# Mutating a minibinder against a glutathione peroxidase

The target was a glutathione peroxidase from Oceanospirillaceae.

Target sequence: MSDKPELPNQLSVNPKSKFYAEEYFEHEIGIRLNGKERNDVEEYCISEGWVKISSPVAKDRFGRPMLVKLKGTVEAYYK

Starting binder sequence: GGEEEEEEKEKERRKEARYALYKLRRMDKHFDEFVRENSRSIIRAQLRNLQSWFKEYEKMKSPPFREVKRLLRRLIRKYKRALEEMERQ

The predicted pose of the binder on its target:
């Protein structure tokens, strides 16, 4: 019996996001953008073809951290 | 009323700590790769972010934040050591 639900089209690691669901994080998740694995992804959307990453240097105009959207072919999988 | 608000605040604090632990554990797991693949300026920026993050939690003593602070101290030490190594070259 599989204990791993099928990964959704869109998912966020942030519990405050409407795209967060705790059941997906019982196993480690891998994300590839344009075929390259990334370990800094906080949210992805396969159909729209983007990820949002935490960047050490990305700040809004008030100096607060912000996520950076990167476009491309997204693959999500359990490791 | 007041007990329900306090219980809701505690749930939110646990969510915040879980999110922080998730991110910090991943940063710790992938630390060597991050330092290898990124510039000195990006690594320095991340150290500043970790230090700011630590200040935010410095006075919090509840158990989930105790572990958050432990990981933050560990990562700050690792980043400082890596930058010192780079600056001696």
């Amino acid at each position: 019996m599989s204990d791993k639900p099928e990964l959704p089209n869109q998912l966020s690691v942030n519990p405050k996001s409407k795209f967060y669901a705790e059941e997906y994080f019982e196993h480690e998740i891998g994300i590839r953008l344009n075929g390259k694995e990334r370990n800094d992804v906080e949210e992805y959307c396969i159909s729209e073809g983007w990820v949002k990453i935490s960047s050490p240097v990305a700040k809004d105009r008030f100096g607060r951290p912000m996520l950076v959207k990167l476009k491309g072919t997204v693959e999500a999988y359990y490791k | 009323g007041g007990e329900e608000e306090e219980e809701e605040k505690e749930k939110e604090r646990r969510k915040e700590a879980r999110y922080a632990l998730y991110k910090l554990r991943r940063m710790d797991k992938h630390f060597d790769e991050f330092v290898r693949e990124n510039s000195r300026s990006i690594i320095r920026a991340q150290l500043r972010n970790l230090q700011s993050w630590f200040k935010e939690y410095e006075k919090m003593k509840s158990p989930p934040f105790r572990e958050v602070k432990r990981l933050l101290r560990r990562l700050i030490r690792k980043y400082k050591r890596a930058l010192e190594e780079m600056e001696r070259q």

Nothing was tested at the bench; all structures and binding effects here are a model's predictions.

## 1. Positions 15 and 29

Introducing leucine in place of the binder's Lys15 and arginine in place of Lys29 was predicted to raise binding. Both mutations, in the first helix, were kept. Leu15 lay against target Pro15 as lysine had, a nonpolar match for that ring. Arg29 retained the salt bridge to target Glu28 and added packing against it. Binder Arg26 left Glu28 and the like-charged target Lys79 to settle against target Asn39 and Asp40, hydrogen-bonding to the Asn39 backbone. Relief of that repulsion may have helped.

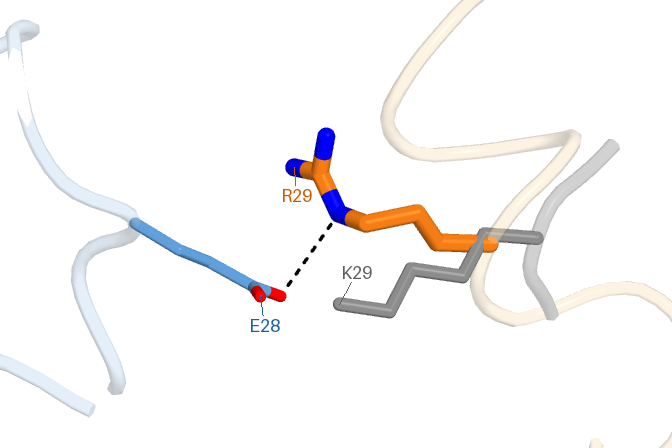
Arginine (orange, new) in place of Lys29 (gray, old), beside target Glu28 (blue). Throughout, dashed lines are the polar contacts of just the one model drawn; a bond that most other predictions lack is treated as absent in the text.

## 2. Positions 12, 34 and 46

With tryptophan in place of Glu12, valine in place of Phe34 and asparagine in place of Gln46, predicted affinity fell sharply. No reliable pose emerged. Glu12 had only grazed target Lys16, but Phe34 and second-helix Gln46 had rested on target Pro56, which shorter side chains might not reach.

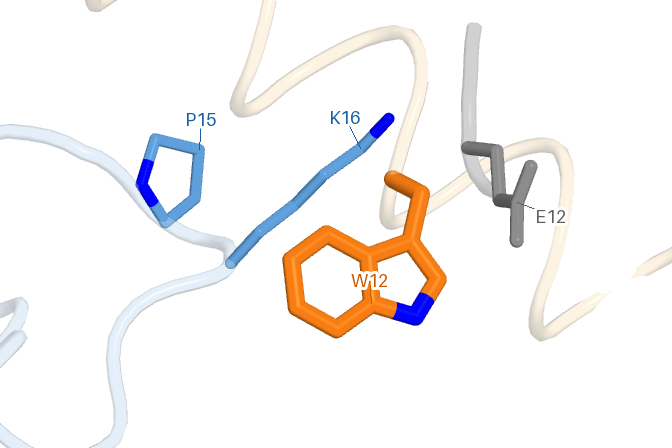
Tryptophan in place of Glu12, near target Pro15 and Lys16.

## 3. Positions 22, 42 and 49

Relative to the best design so far, serine in place of Tyr22, phenylalanine in place of Ile42 and aspartate in place of Asn49 greatly weakened the modelled association. The binder could not be placed with confidence. Tyr22 had covered target Val13 and Phe25, and Ile42 had met target Pro56. Asn49 had hydrogen-bonded to the Pro56 backbone and target Lys59. A proline backbone can only accept hydrogen bonds, and aspartate has no donor to offer it, though any of the mutations could have been responsible.

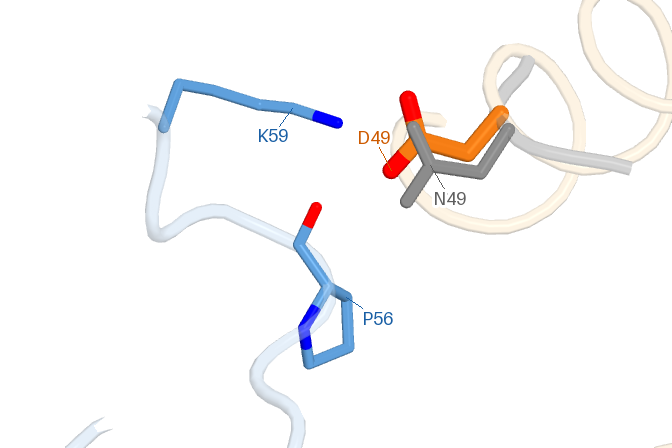
Aspartate in place of Asn49, overlaid on the earlier pose, with target Pro56 and Lys59.

## 4. Positions 18, 23 and 49

Tyrosine in place of Arg18, asparagine in place of Lys23 and aspartate in place of Asn49 sent computed binding far down. The pose became uncertain. Arg18 and Lys23 had formed salt bridges with target Glu22 and Glu42, respectively. Removing positive charges and adding a negative one probably suited this acidic surface poorly.

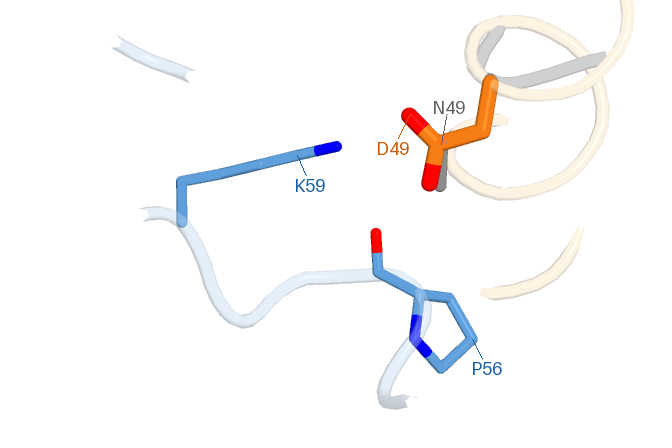
Aspartate in place of Asn49, set on the earlier pose beside target Pro56 and Lys59.

## 5. Positions 52 and 79

Engagement of the target by the variant with methionine in place of Ser52 and histidine in place of Tyr79 intensified in the model. It became the best design so far. Neither position, in the second and third helices, touched the target steadily before or after. Binder Arg18 gained packing against target Pro15, but the contacts offered no direct explanation.

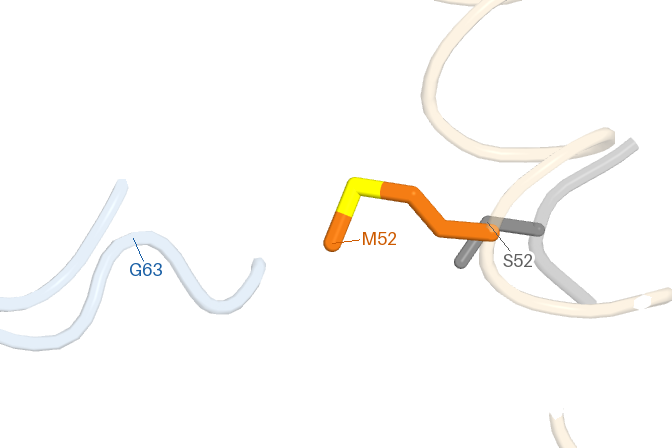
Methionine in place of Ser52, near target Gly63.

## 6. Positions 19 and 83

With lysine in place of Tyr19 and isoleucine in place of Leu83, the binder was expected to grip much more loosely than the best design so far. No dependable pose was found. Leu83 had no steady target contact, whereas Tyr19 had lain across target Val13, Asn14, Pro15 and Glu42, hydrogen-bonding to the last. Lysine might pair with glutamate but lacks the ring's broad face.

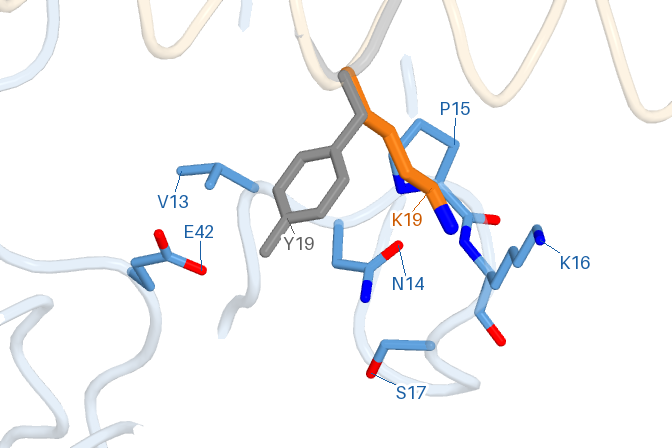
Lysine in place of Tyr19, overlaid on the earlier pose, with target Val13 through Ser17 and Glu42.

## 7. Positions 33 and 53

Introducing glutamine in place of Glu33 and tyrosine in place of Trp53 was predicted to improve binding. Both were carried forward. Gln33 preserved the hydrogen bond to target Asn39 while shedding a negative charge. Tyr53 brushed target Pro65, where tryptophan had made no steady contact, and binder Asn49 and Met52 now pressed on that proline too. The second helix may have seated more closely.

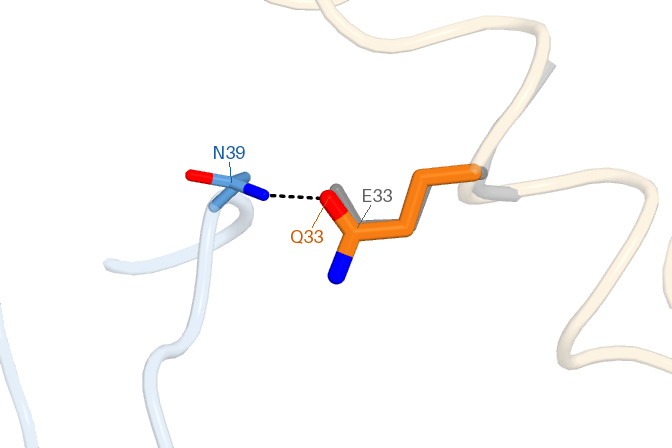
Glutamine in place of Glu33, beside target Asn39.

## 8. Positions 18, 22 and 23

As a result of glutamine in place of Arg18, phenylalanine in place of Tyr22 and glutamine in place of Lys23, computed affinity dropped steeply. The binder had no trustworthy placement. Phenylalanine could plausibly still cover target Val13 and Phe25, so suspicion fell more on losing the charges that had paired with target Glu22 and Glu42.

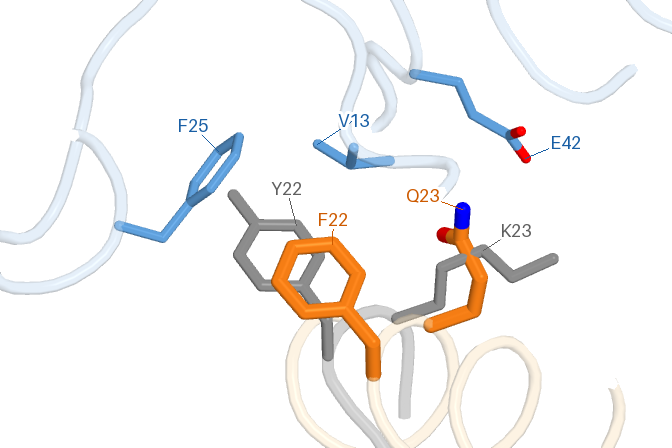
Glutamine in place of Lys23 and phenylalanine in place of Tyr22, with target Val13, Phe25 and Glu42.

## 9. Positions 18 and 19

Relative to the best design so far, glycine in place of Arg18 and lysine in place of Tyr19 severely weakened the predicted association. The model settled on no pose. Both original residues had leaned on target Pro15, and they had bonded to target Glu22 and Glu42, respectively. Glycine also tends to destabilize helices.

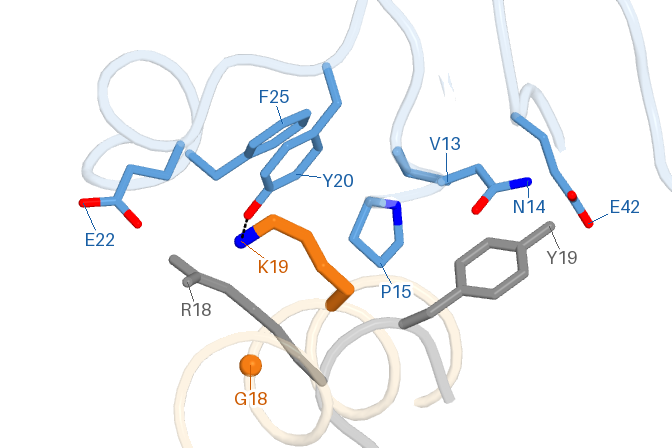
Lysine in place of Tyr19 and glycine in place of Arg18, with target Val13, Asn14, Pro15, Glu22 and Glu42.

## 10. Positions 6, 13 and 69

Alanine in place of Glu6, aspartate in place of Arg13 and valine in place of Lys69 moved predicted binding up. This variant became the best design so far. None of these sites touched the target steadily, before or after. Elsewhere, binder Lys23 gained packing on target Glu42, and Tyr53 sat more firmly on target Pro65. The effect seemed indirect, and its cause was unclear.

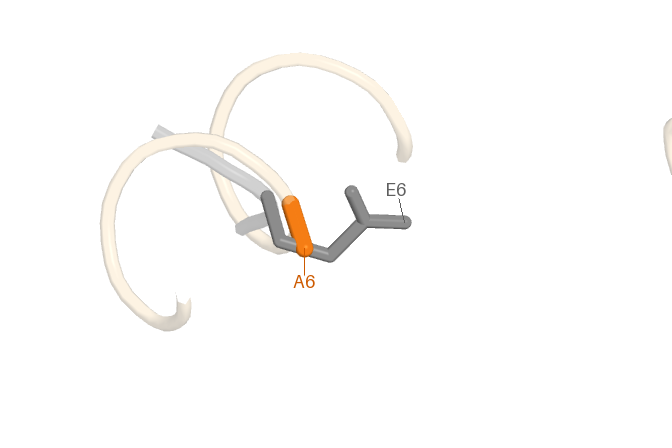
Alanine in place of Glu6, with no target residue close enough to draw.

## 11. Positions 12 and 34

Modelled engagement by the variant with aspartate in place of Glu12 and tryptophan in place of Phe34 persisted about unchanged. It was not adopted. Old and new side chains alike only skimmed the target, position 12 at Lys16 and position 34 at Pro56, suggesting some tolerance at both. Binder Gln33 lost its hydrogen bond to target Asn39 without evident net cost.

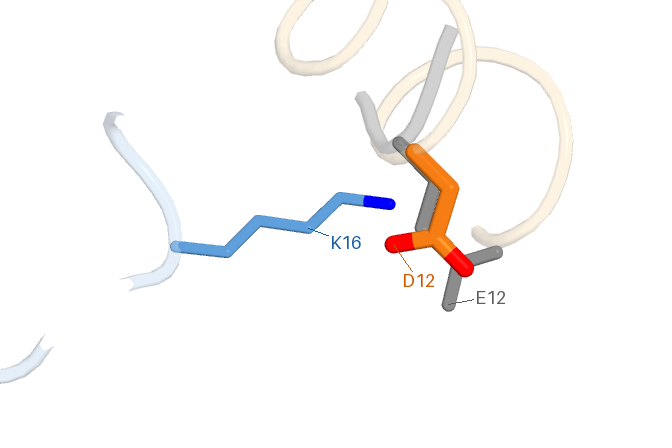
Aspartate in place of Glu12, near target Lys16.

## 12. Positions 19 and 46

Once phenylalanine stood in place of Tyr19 and glutamate in place of Gln46, the predicted grip was far looser than that of the best design so far. No convincing pose remained. Phenylalanine lacked the hydroxyl that had bonded to target Glu42, while glutamate put a charge where Gln46 had met nonpolar target Pro56. Either could have been costly.

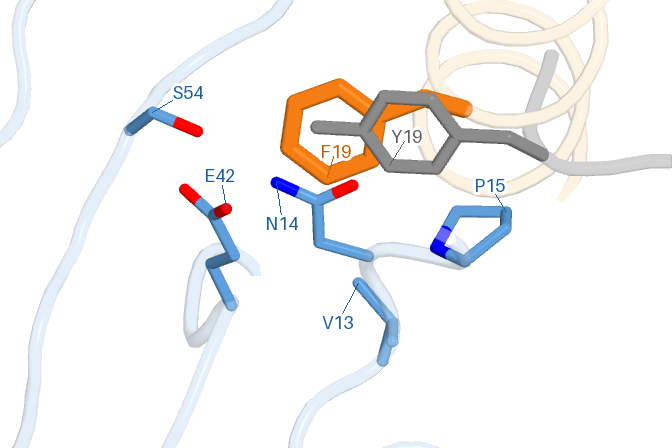
Phenylalanine in place of Tyr19, with target Val13, Asn14, Pro15, Glu42 and Ser54.

## 13. Positions 19 and 42

Introducing lysine in place of Tyr19 and valine in place of Ile42 was predicted to lower binding greatly. The docking was unreliable. Besides removing the ring from target Val13 through Pro15, the variant shortened a side chain that had reached target Pro56.

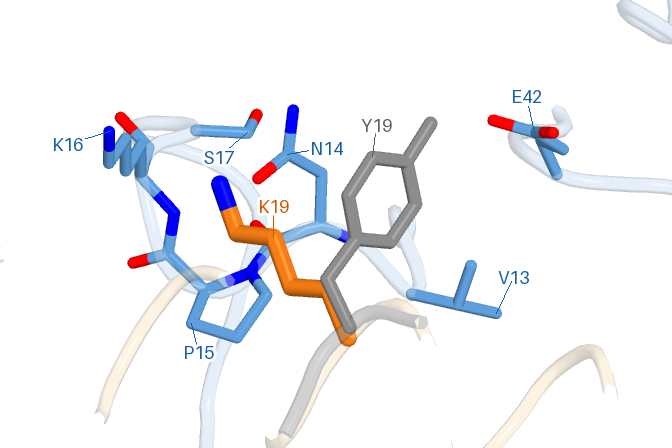
Lysine in place of Tyr19, set on the earlier pose near target Val13 through Ser17 and Glu42.

## 14. Positions 19 and 43

With lysine in place of Tyr19 and valine in place of Ile43, expected affinity decreased drastically. Again the pose was unresolved. Ile43 had made no steady target contact, so losing the tyrosine's packing and hydrogen bond was the likelier cause.

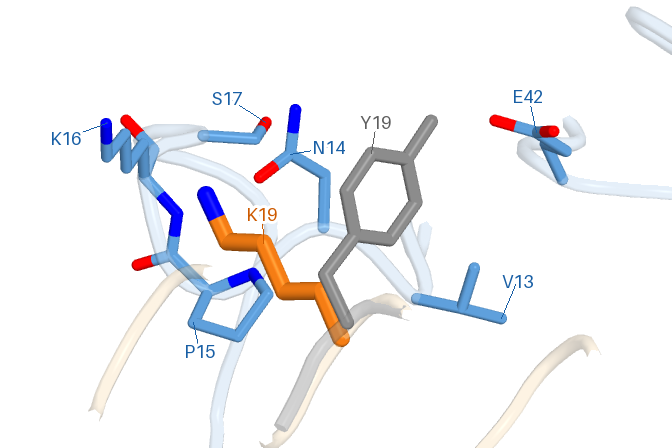
Lysine in place of Tyr19 on the earlier pose, beside target Val13 through Ser17 and Glu42.

## 15. Positions 61, 83 and 88

Relative to the best design so far, serine in place of Lys61, isoleucine in place of Leu83 and alanine in place of Arg88 scarcely altered the computed association. They were not kept. These loop and third-helix positions had no steady target contact in either form. The tolerance of Ile83 here further implicated Lys19 in variant 6.

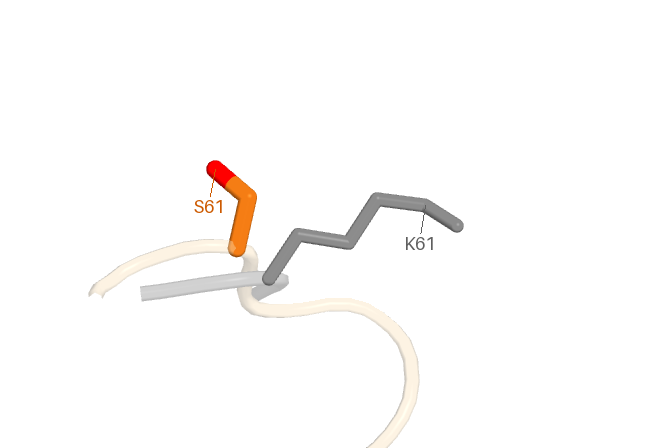
Serine in place of Lys61, with no target residue close enough to draw.

## 16. Positions 26, 30 and 49

Isoleucine in place of Arg26, tyrosine in place of His30 and tyrosine in place of Asn49 brought predicted binding far down. No credible pose formed. Arg26 had hydrogen-bonded to the target backbone at Asn39 and Val41, His30 to target Glu28 and Asn39, and Asn49 to target Pro56 and Lys59. Isoleucine's side chain cannot make such bonds, and the tyrosines may have been too bulky.

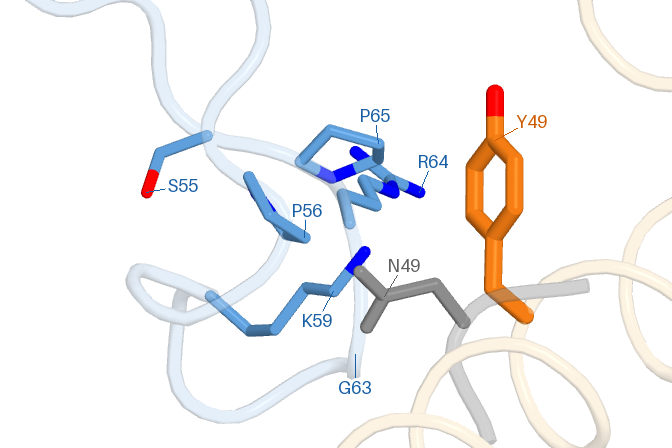
Tyrosine in place of Asn49, with target Ser55, Pro56, Lys59, Gly63, Arg64 and Pro65.

## 17. Positions 16, 30 and 45

Engagement by the variant with isoleucine in place of Glu16, aspartate in place of His30 and valine in place of Ala45 waned steeply in the model. Its pose was undetermined. Glu16 had merely brushed target Lys16. Aspartate might have repelled target Glu28, a former partner of His30, and valine might have crowded target Pro56, where alanine had fitted.

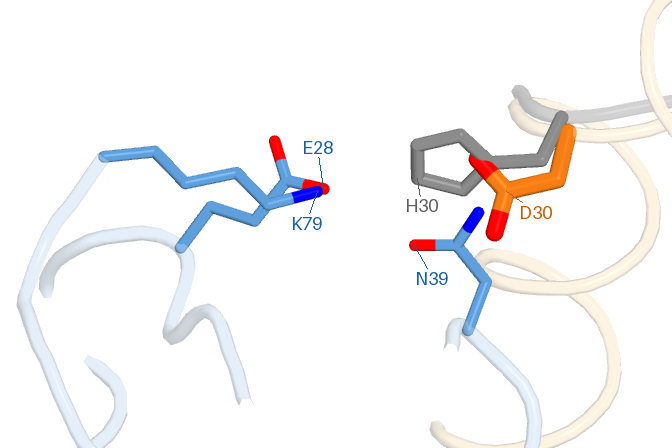
Aspartate in place of His30, overlaid on the earlier pose, with target Glu28, Asn39 and Lys79.

## What the target wants from a binder

The overall best was variant 10, which accumulated the mutations of variants 1, 5, 7 and 10. It had a confident modelled interface and was predicted to bind far better than the start.

Final binder sequence: GGEEEAEEKEKEDRLEARYALYKLRRMDRHFDQFVRENSRSIIRAQLRNLQMYFKEYEKMKSPPFREVVRLLRRLIRKHKRALEEMERQ

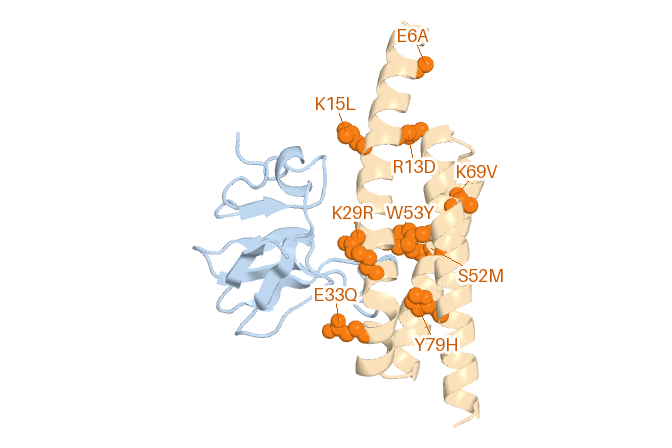
The final complex, with the target pale blue, the binder pale orange and mutated side chains as orange spheres.

Along the first helix, the predictions favored nonpolar cover for target Val13, Pro15 and Phe25, supplied by Leu15, Tyr19 and Tyr22. The case for Tyr19, which also bonded to target Glu42, was strongest: every variant replacing it fared far worse. The models also favored positive charges at binder positions 18, 23 and 29, facing target Glu22, Glu42 and Glu28, and hydrogen-bonding side chains at 26, 30 and, less critically, 33 around target Asn39.

Along the second helix, they favored uncharged Ile42, Gln46 and small Ala45 against target Pro56, the amide of Asn49 between the Pro56 backbone and target Lys59, and Met52 and Tyr53 over target Pro65. Binder Glu56 added a salt bridge to target Arg64.

Since mutations always came in groups, individual roles remained inferences. On that footing, the predictions argued against replacing Tyr19, removing the charges at 18 and 23, putting acids at 30, 46 or 49, or resizing the side chains that rested firmly on target Pro56.